The target was an SDR family NAD(P)-dependent oxidoreductase from Pseudomonadota.

Target sequence: MSQTMTTSPQHDLPFAGRVAIVTGAASGIGLATVELLHAQGARIVAVGRGDNVKALARDSIVPLVADVAQEASAARAVDTALSEFGQLDILVNNAVSSSTALGRDEP

Starting binder sequence: MKYRDLEGNEHEAELISRRVDEDEIRVEYRLAGGNYLEIILDKKTKFLTLNIITKEGVLNITAKPDSMPFELIQVLFGLSEEEFEKLKKLFQ

Predicted complex (target, then binder):
């Protein structure tokens, strides 16, 4: 049924069809999280304060340059996930040094 | 619980608490390197929250019930099928 010569291996991956926002995405554990989720089939809005987050742009990764300490930036990230991918399933908050997530951590 | 860190190194996590009330199931592990993992299942909404607590800060993850939230843990920590099944039983 499946063939290994396709260029889209995400069909049977655990997070195929899932959308995540990852903040602090340009370096450190945030970047590692983007890479891991993307390798497992997720579509990602990768958020970082600097233009260096744009280097993450891939077929299923949409970069967003924003300072997530600002409430308007959290709304922009959600709007991007909805407009680009049609849903939001997972929020990874890595932009702060405390236990407090950015303003989108309400279940 | 045997797990792999993001670098692929195998470690053992120690279950230090499991608390169940009418609102949530909360499980806490001690990880290698002085880090902690807290897993919280909201019993009403079925959202899953992960807190990974390190000396650098806290990684907070919130996942909808239909986003395969336990599989998220399996992938992030490289859990074997045996360890994954044991983990899921803590939340039943």
């Amino acid at each position: 049924m499946s063939q290994t010569m396709t260029t889209s291996p995400q069909h049977d991956l655990p997070f195929a069809g899932r959308v995540a926002i990852v903040t602090g995405a340009a370096s450190g554990i945030g970047l590692a999280t983007v890479e891991l989720l993307h390798a497992q089939g997720a579509r990602i809005v990768a958020v970082g304060r600097g233009d260096n987050v744009k280097a993450l742009a891939r077929d299923s990764i949409v970069p967003l340059v924003a300072d997530v300490a600002q409430e308007a930036s959290a709304a922009r990230a959600v709007d991007t996930a909805l407009s680009e991918f049609g849903q939001l399933d997972i929020l990874v908050n890595n932009a702060v040094s405390s236990s407090t997530a950015l303003g989108r951590d309400e279940p | 619980m045997k797990y792999r860190d993001l670098e692929g190194n195998e470690h053992e996590a120690e279950l230090i608490s499991r608390r169940v009330d009418e609102d949530e199931i909360r499980v806490e592990y001690r990880l290698a390197g002085g880090n902690y993992l807290e897993i919280i299942l909201d019993k009403k909404t079925k959202f899953l929250t992960l807190n990974i607590i390190t000396k650098e800060g806290v990684l907070n993850i919130t996942a909808k019930p239909d986003s395969m939230p336990f599989e998220l843990i399996q992938v992030l920590f490289g859990l074997s099928e045996e360890e994954f099944e044991k983990l899921k039983k803590l939340f039943q």

All structures and outcomes described here were computed, and none was confirmed by experiment.

The first variant changed binder Thr62 to Ile, in a strand where the threonine formed a backbone hydrogen bond with target Leu91. The substitution was predicted to strengthen binding and was carried into the parent sequence. The backbone bond persisted, and binder Asn60 gained a further hydrogen bond to target Asn93. Isoleucine favors extended conformations and may have steadied the strand.

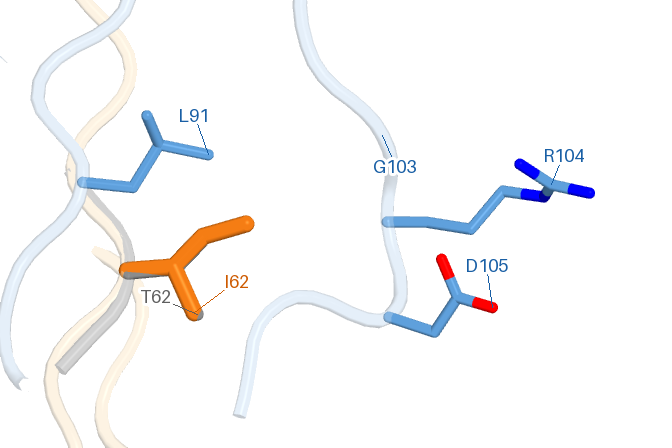
Thr62 to Ile near target Leu91 and Arg104, with the old side chain in gray, the new one in orange and target residues in blue. In every panel, a dashed line is a polar contact in that particular model; some don't hold up in repeat predictions, and the text doesn't count them.

Three binder substitutions came together: Leu6 to Phe, Val58 to Ser and Asn60 to Tyr. On the target, Leu6 had rested against Ile29, Val58 had grazed Asn93, Val96 and Ser97, and Asn60 had bonded to Asn93. Introducing them gave looser predicted binding. Phe6 met target Ala32 and Leu36, and Ser58 paired with the backbone of target Ala95, but Tyr60 kept only its backbone bond. Losing the asparagine's other bond may have contributed.

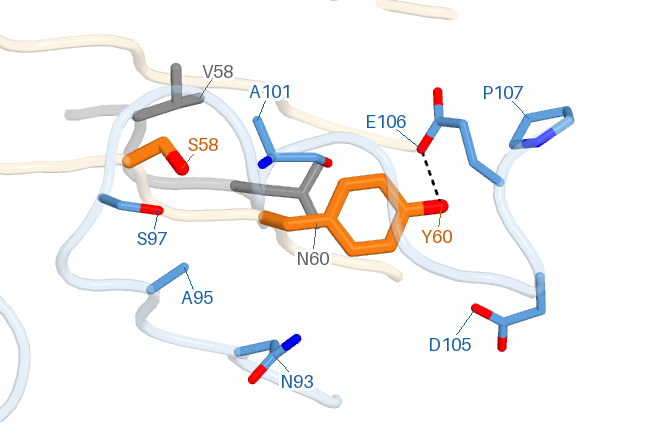
Val58 to Ser and Asn60 to Tyr near target Asn93, Ala95 and Ser97.

Binder Asn60 to Met and Ile62 to Met, in the paired strand, were combined with Ser67 to Gln, whose serine lay against target Asp89 and Ile90. The variant was modelled as a far looser binder than the parent sequence. Both methionines kept their backbone bonds, but the pose shifted. Gln67 bonded to target Arg18, while binder Asp66 lost its bond to that residue. No single substitution could be blamed.

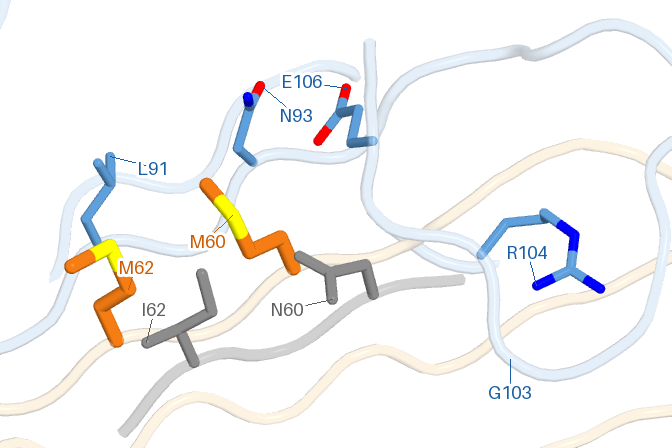
Asn60 to Met and Ile62 to Met near target Leu91 and Asn93.

Glu71 to Met altered a binder helix residue that only brushed target Phe15. With methionine swapped in, the variant was expected to bind much like the parent sequence, which was retained. Met71 lay against target Pro14 and Phe15, but this added nonpolar contact apparently counted for little.

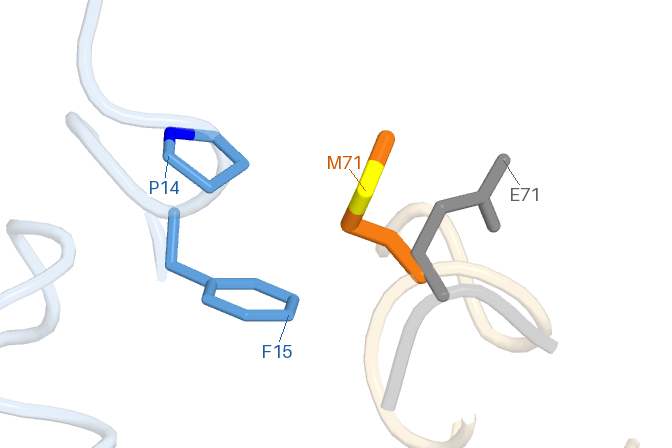
Glu71 to Met beside target Pro14 and Phe15.

The next variant carried binder Ile61 to Val, Ala63 to Met and Leu76 to Ile. Ile61 had packed against target Val92, while Ala63 lightly touched target Asp89 and Ile90, and Leu76 target Thr33 and Leu36. Predicted affinity fell. The new side chains met target Val92, Ile90 and Leu36, respectively, while binder Leu6 left target Ile29. The contacts offered no clear cause.

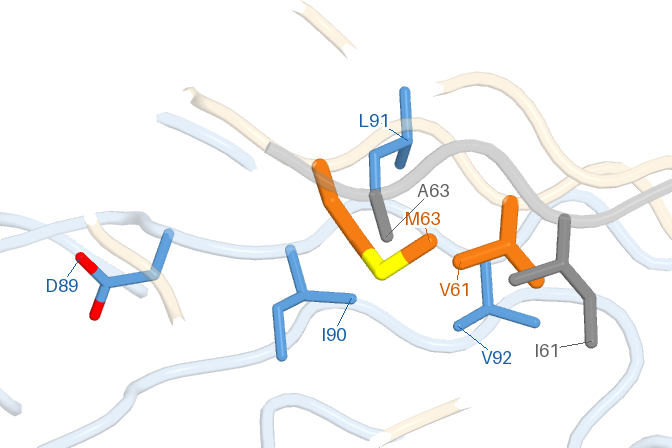
Ile61 to Val and Ala63 to Met near target Ile90 and Val92.

Binder Asn60 to Trp replaced, on its own, the residue doubly hydrogen-bonded to target Asn93. This weakened predicted binding. Trp60 kept the backbone bond and spread over target Leu91 and Asn93, suggesting that extra surface could not replace the small amide's polar contact.

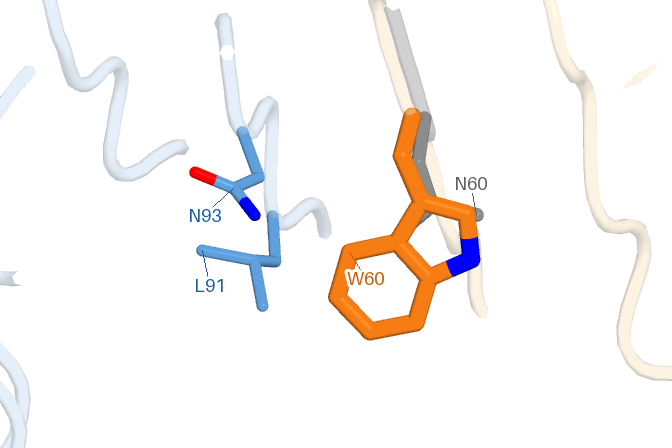
Asn60 to Trp beside target Leu91 and Asn93.

Ile61 to Glu changed the binder side chain resting on target Val92. Its introduction loosened predicted binding greatly, and no reliable bound arrangement emerged. Burying a carboxylate against a nonpolar surface was probably too costly.

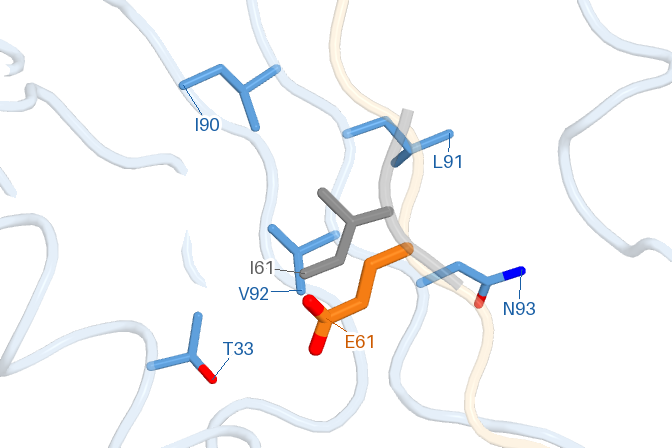
Ile61 to Glu near target Thr33, Ile90 and Val92.

Binder Asn60 to Val placed a branched, nonpolar residue opposite the asparagine's partner, target Asn93. The variant was computed to be a looser binder than the parent sequence. Only the backbone bond survived there, and binder Lys64 lost its bond to target Leu88. Large and small replacements alike thus pointed to the value of the amide.

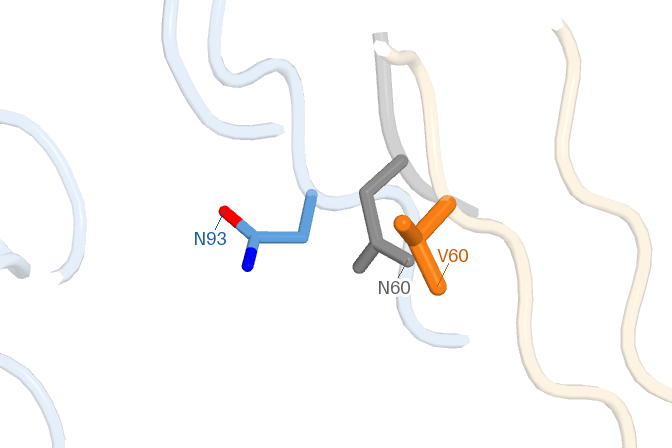
Asn60 to Val opposite target Asn93.

Leu59 to Pro altered a binder strand residue that lay against target Ile29 and Asn94. With proline in place, the model gave a much weaker binder. The pose moved, and Pro59 merely skimmed target Asn93, Asn94 and Val96. Proline lacks a backbone NH and suits strands poorly, so it probably cost both strand geometry and nonpolar contact.

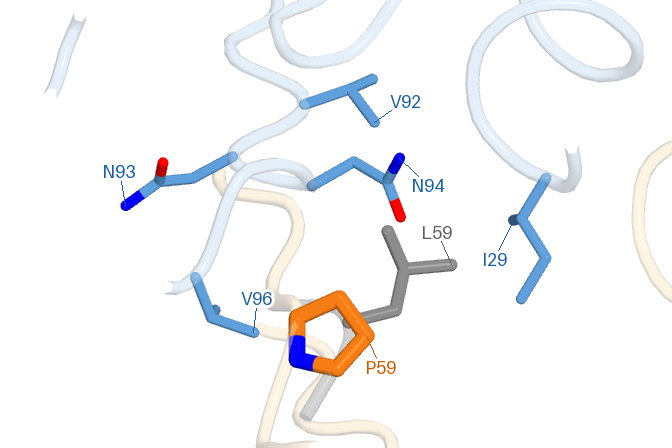
Leu59 to Pro near target Ile29, Val92 and Asn94.

Lys64 to Asp reversed the charge of a binder loop residue that bonded to the backbones of target Leu88 and Asp89 and leaned on the latter. Predicted affinity declined. Both bonds disappeared and the pose shifted, leaving Asp64 close to target Asp89, where like charges probably repelled.

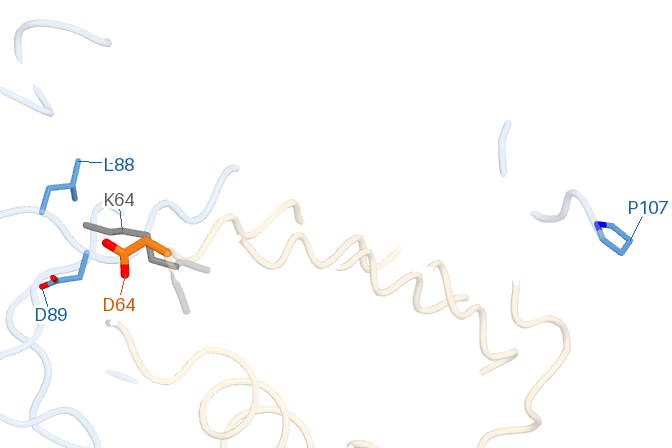
Lys64 to Asp near target Leu88 and Asp89.

Binder Leu59 to Thr, Asn60 to Val and Lys64 to Glu together changed residues touching target Ile29 and Asn94, Asn93, and Leu88 and Asp89, respectively. The combination weakened modelled binding. Thr59 bonded to target Asn94 but no longer reached Ile29, Val60 kept only its backbone bond, and Glu64 put negative charge beside target Asp89. Any of these could have mattered, and Val60 had already been unfavorable alone.

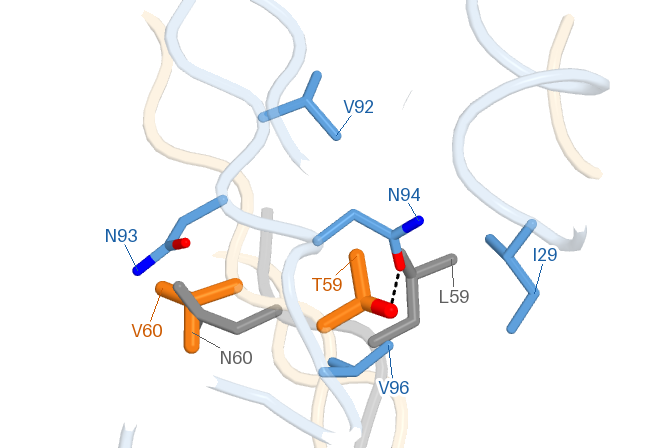
Leu59 to Thr and Asn60 to Val near target Ile29, Asn93 and Asn94.

Another variant joined binder Leu6 to Val, Phe47 to Met and Glu56 to Tyr. Of the old residues, only Leu6 held a steady contact, with target Ile29. The changes brought looser predicted binding. Val6 and Met47 had no lasting partner, and Tyr56 just grazed target Val96 and Ser97. Valine may have been too short to reach the target helix.

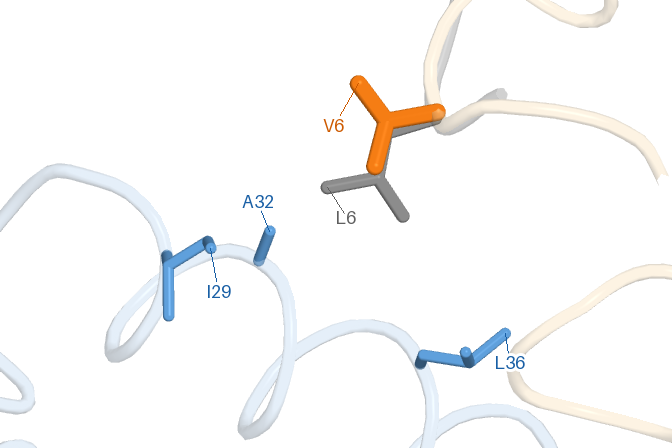
Leu6 to Val near target Ile29, Ala32 and Leu36.

Binder Leu6 to Ile and Val58 to Thr were tried with Leu72 to Phe. On the target, Leu6 had touched Ile29, Val58 had skimmed the region around Val96, and helical Leu72 had rested on Phe15 and Ile90. The variant was predicted to bind more loosely than the parent sequence. Thr58 paired with the backbone of target Ala95, but Ile6 lost steady contact and Phe72 exchanged target Ile90 for Leu37. Either loss might have contributed.

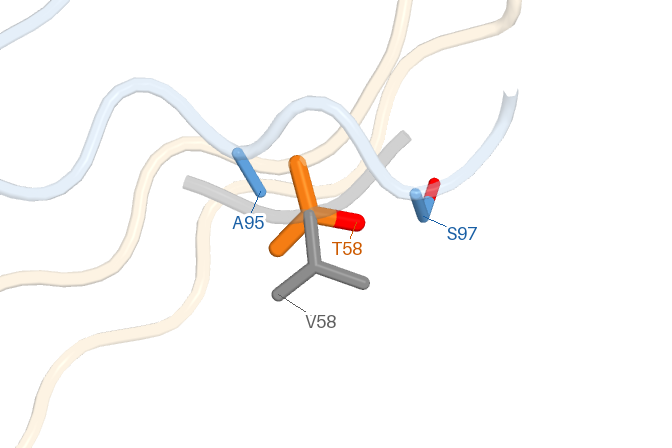
Val58 to Thr near target Ala95 and Ser97.

Binder Leu6 to Phe, Leu72 to Ile and Glu85 to Arg came next. The leucines had touched target Ile29 and target Phe15 and Ile90, respectively, while Glu85 had no steady partner. Swapping them in gave a stronger predicted binder, which became the parent sequence. Phe6 met target Ala32, Ile72 kept both contacts, and Arg85 remained unengaged. Binder Met68 and Glu71 also settled against target Phe15. Closer packing there may have helped, but no substitution was isolated, and Phe6 had also appeared in a less favorable combination.

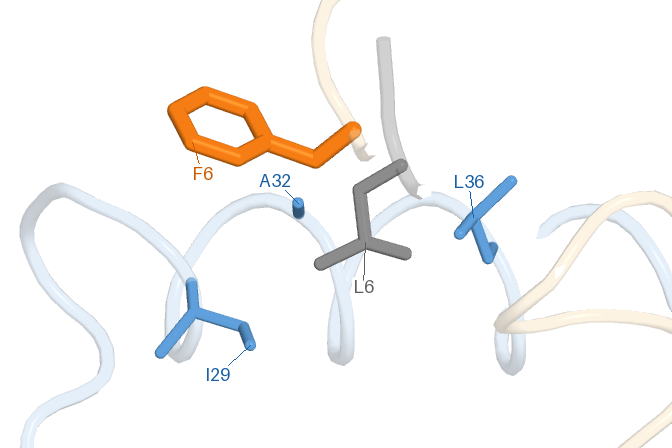
Leu6 to Phe near target Ile29, Ala32 and Leu36.

Binder Ile72 to Asn put a polar group at the position spanning target Phe15 and Ile90. Predicted affinity dropped sharply. Asn72 touched only the phenylalanine, while binder Ser67 left target Ile90 and binder Met68 left target Phe15. A new salt bridge from binder Lys64 to target Asp89 did not compensate, suggesting that this patch needed a nonpolar partner.

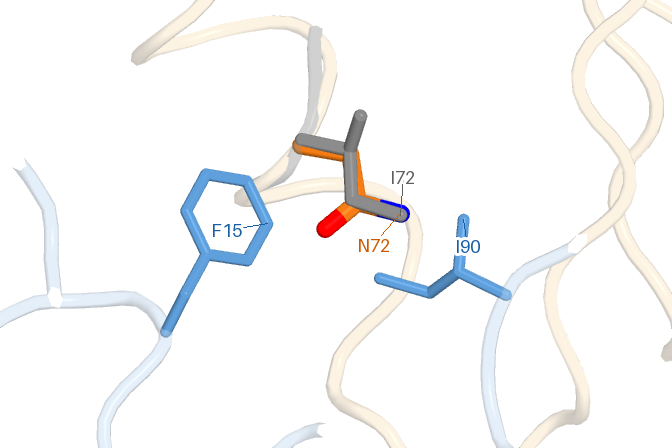
Ile72 to Asn near target Phe15 and Ile90, with the old binder laid onto the new pose.

Binder Leu59 to Pro was tested in the updated parent sequence, where the leucine contacted target Ile29, Val92 and Asn94. It greatly weakened predicted binding. The pose shifted and, of those partners, only Asn94 remained, again consistent with a disturbed strand and lost nonpolar packing.

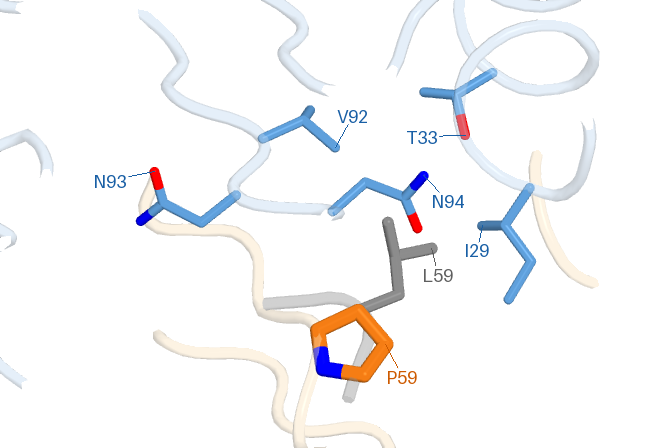
Leu59 to Pro near target Ile29, Thr33, Val92 and Asn94.

Ile61 to Trp enlarged the binder residue facing target Val92. Its introduction gave far looser computed binding. Trp61 reached target Thr33, Leu37, Ile90 and Val92, yet binder Lys64, Ser67 and Glu71 lost contacts with target Leu88, Asp89 and Phe15, respectively. Despite some gains nearby, the bulky ring probably crowded a site better fitted by isoleucine.

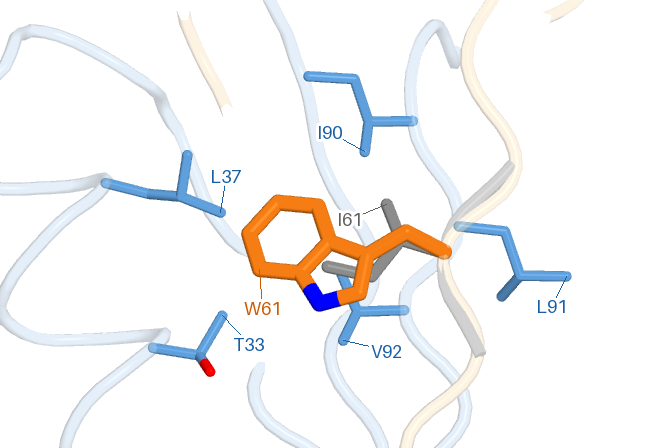
Ile61 to Trp among target Thr33, Leu37, Ile90 and Val92.

Binder Ile62 to Leu, Ser67 to Lys and Leu76 to Phe were combined. On the target, Ile62 had paired with Leu91, Ser67 had lain against Asp89 and Ile90, and Leu76 had brushed Thr33 and Leu36. The variant was modelled as much looser than the parent sequence. Leu62 kept its backbone bond and Phe76 pressed on target Thr33 and Leu36, but Lys67 only grazed target Arg18. Binder Lys64 and Asp66 each lost a hydrogen bond. As with Gln67, a longer residue may have unsettled this loop, though neither was tested alone.

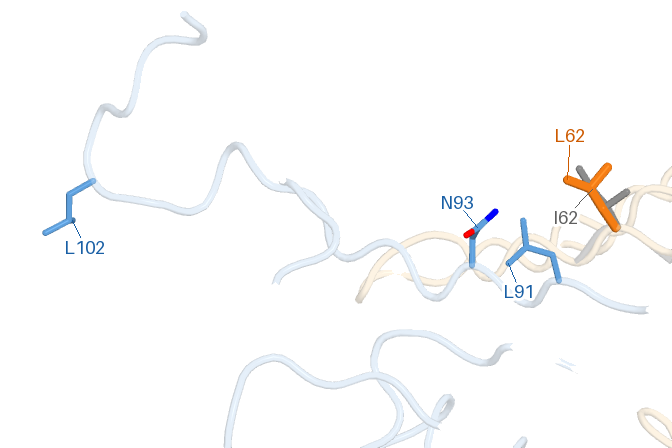
Ile62 to Leu near target Leu91, Asn93 and Leu102.

Leu59 to Phe placed an aromatic ring where the binder's leucine met target Ile29, Val92 and Asn94. The result was a stronger predicted binder, and the substitution was kept. Phe59 preserved all three contacts and added target Thr33, while binder Tyr3 and Phe6 engaged target Leu102, Tyr3 also bonding to its backbone. The ring probably filled the space between the target's helix and strand more completely.

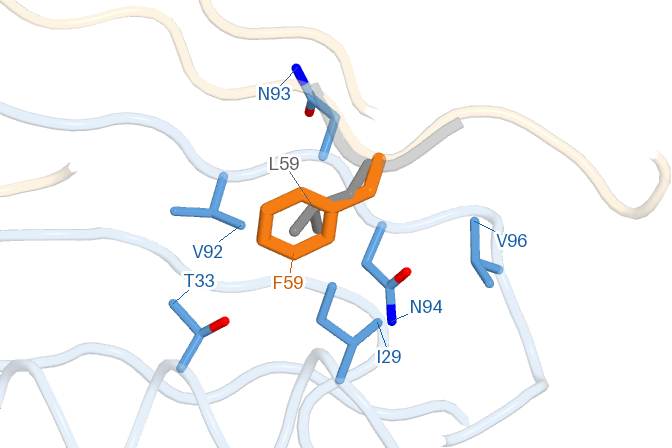
Leu59 to Phe among target Ile29, Thr33, Val92 and Asn94, with the old binder laid onto the new pose.

This variant was the best overall, with a confidently modelled interface and far better predicted binding than the starting design. It carried Leu6 to Phe, Leu59 to Phe, Thr62 to Ile, Leu72 to Ile and Glu85 to Arg.

Final binder sequence: MKYRDFEGNEHEAELISRRVDEDEIRVEYRLAGGNYLEIILDKKTKFLTLNIITKEGVFNIIAKPDSMPFEIIQVLFGLSEEEFRKLKKLFQ

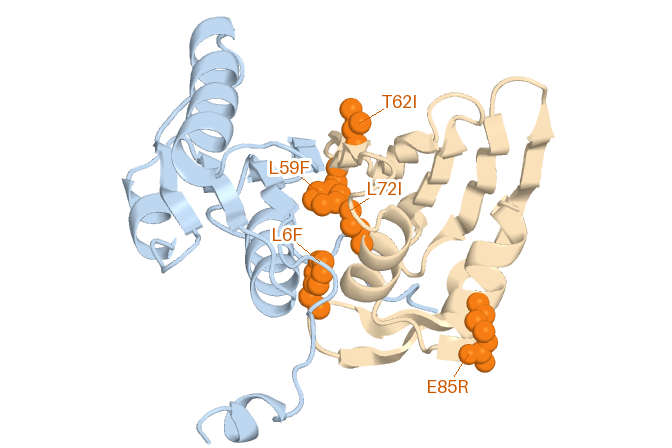
The final complex, with the target in pale blue, the binder in pale orange and side chains that differ from the start as orange spheres.

The predictions favored a binder whose residues 58 to 64 paired through their backbone with target Ala95, Asn93, Leu91 and Asp89. Along this stretch, they preferred a large nonpolar side chain at 59 against target Ile29 and Thr33, asparagine at 60 for target Asn93, a medium-sized aliphatic residue at 61 against target Val92, isoleucine at 62 and lysine at 64. They also favored nonpolar coverage of target Phe15 and Ile90 by binder position 72. Phe6 and Ser67 belonged to the best arrangement, though their individual worth remained uncertain.

The models disfavored proline at binder position 59, loss of the amide at 60, glutamate or tryptophan at 61, acidic residues at 64 beside target Asp89, and polar asparagine at 72. Added contact was generally a poor trade when it cost an existing hydrogen bond or nonpolar contact.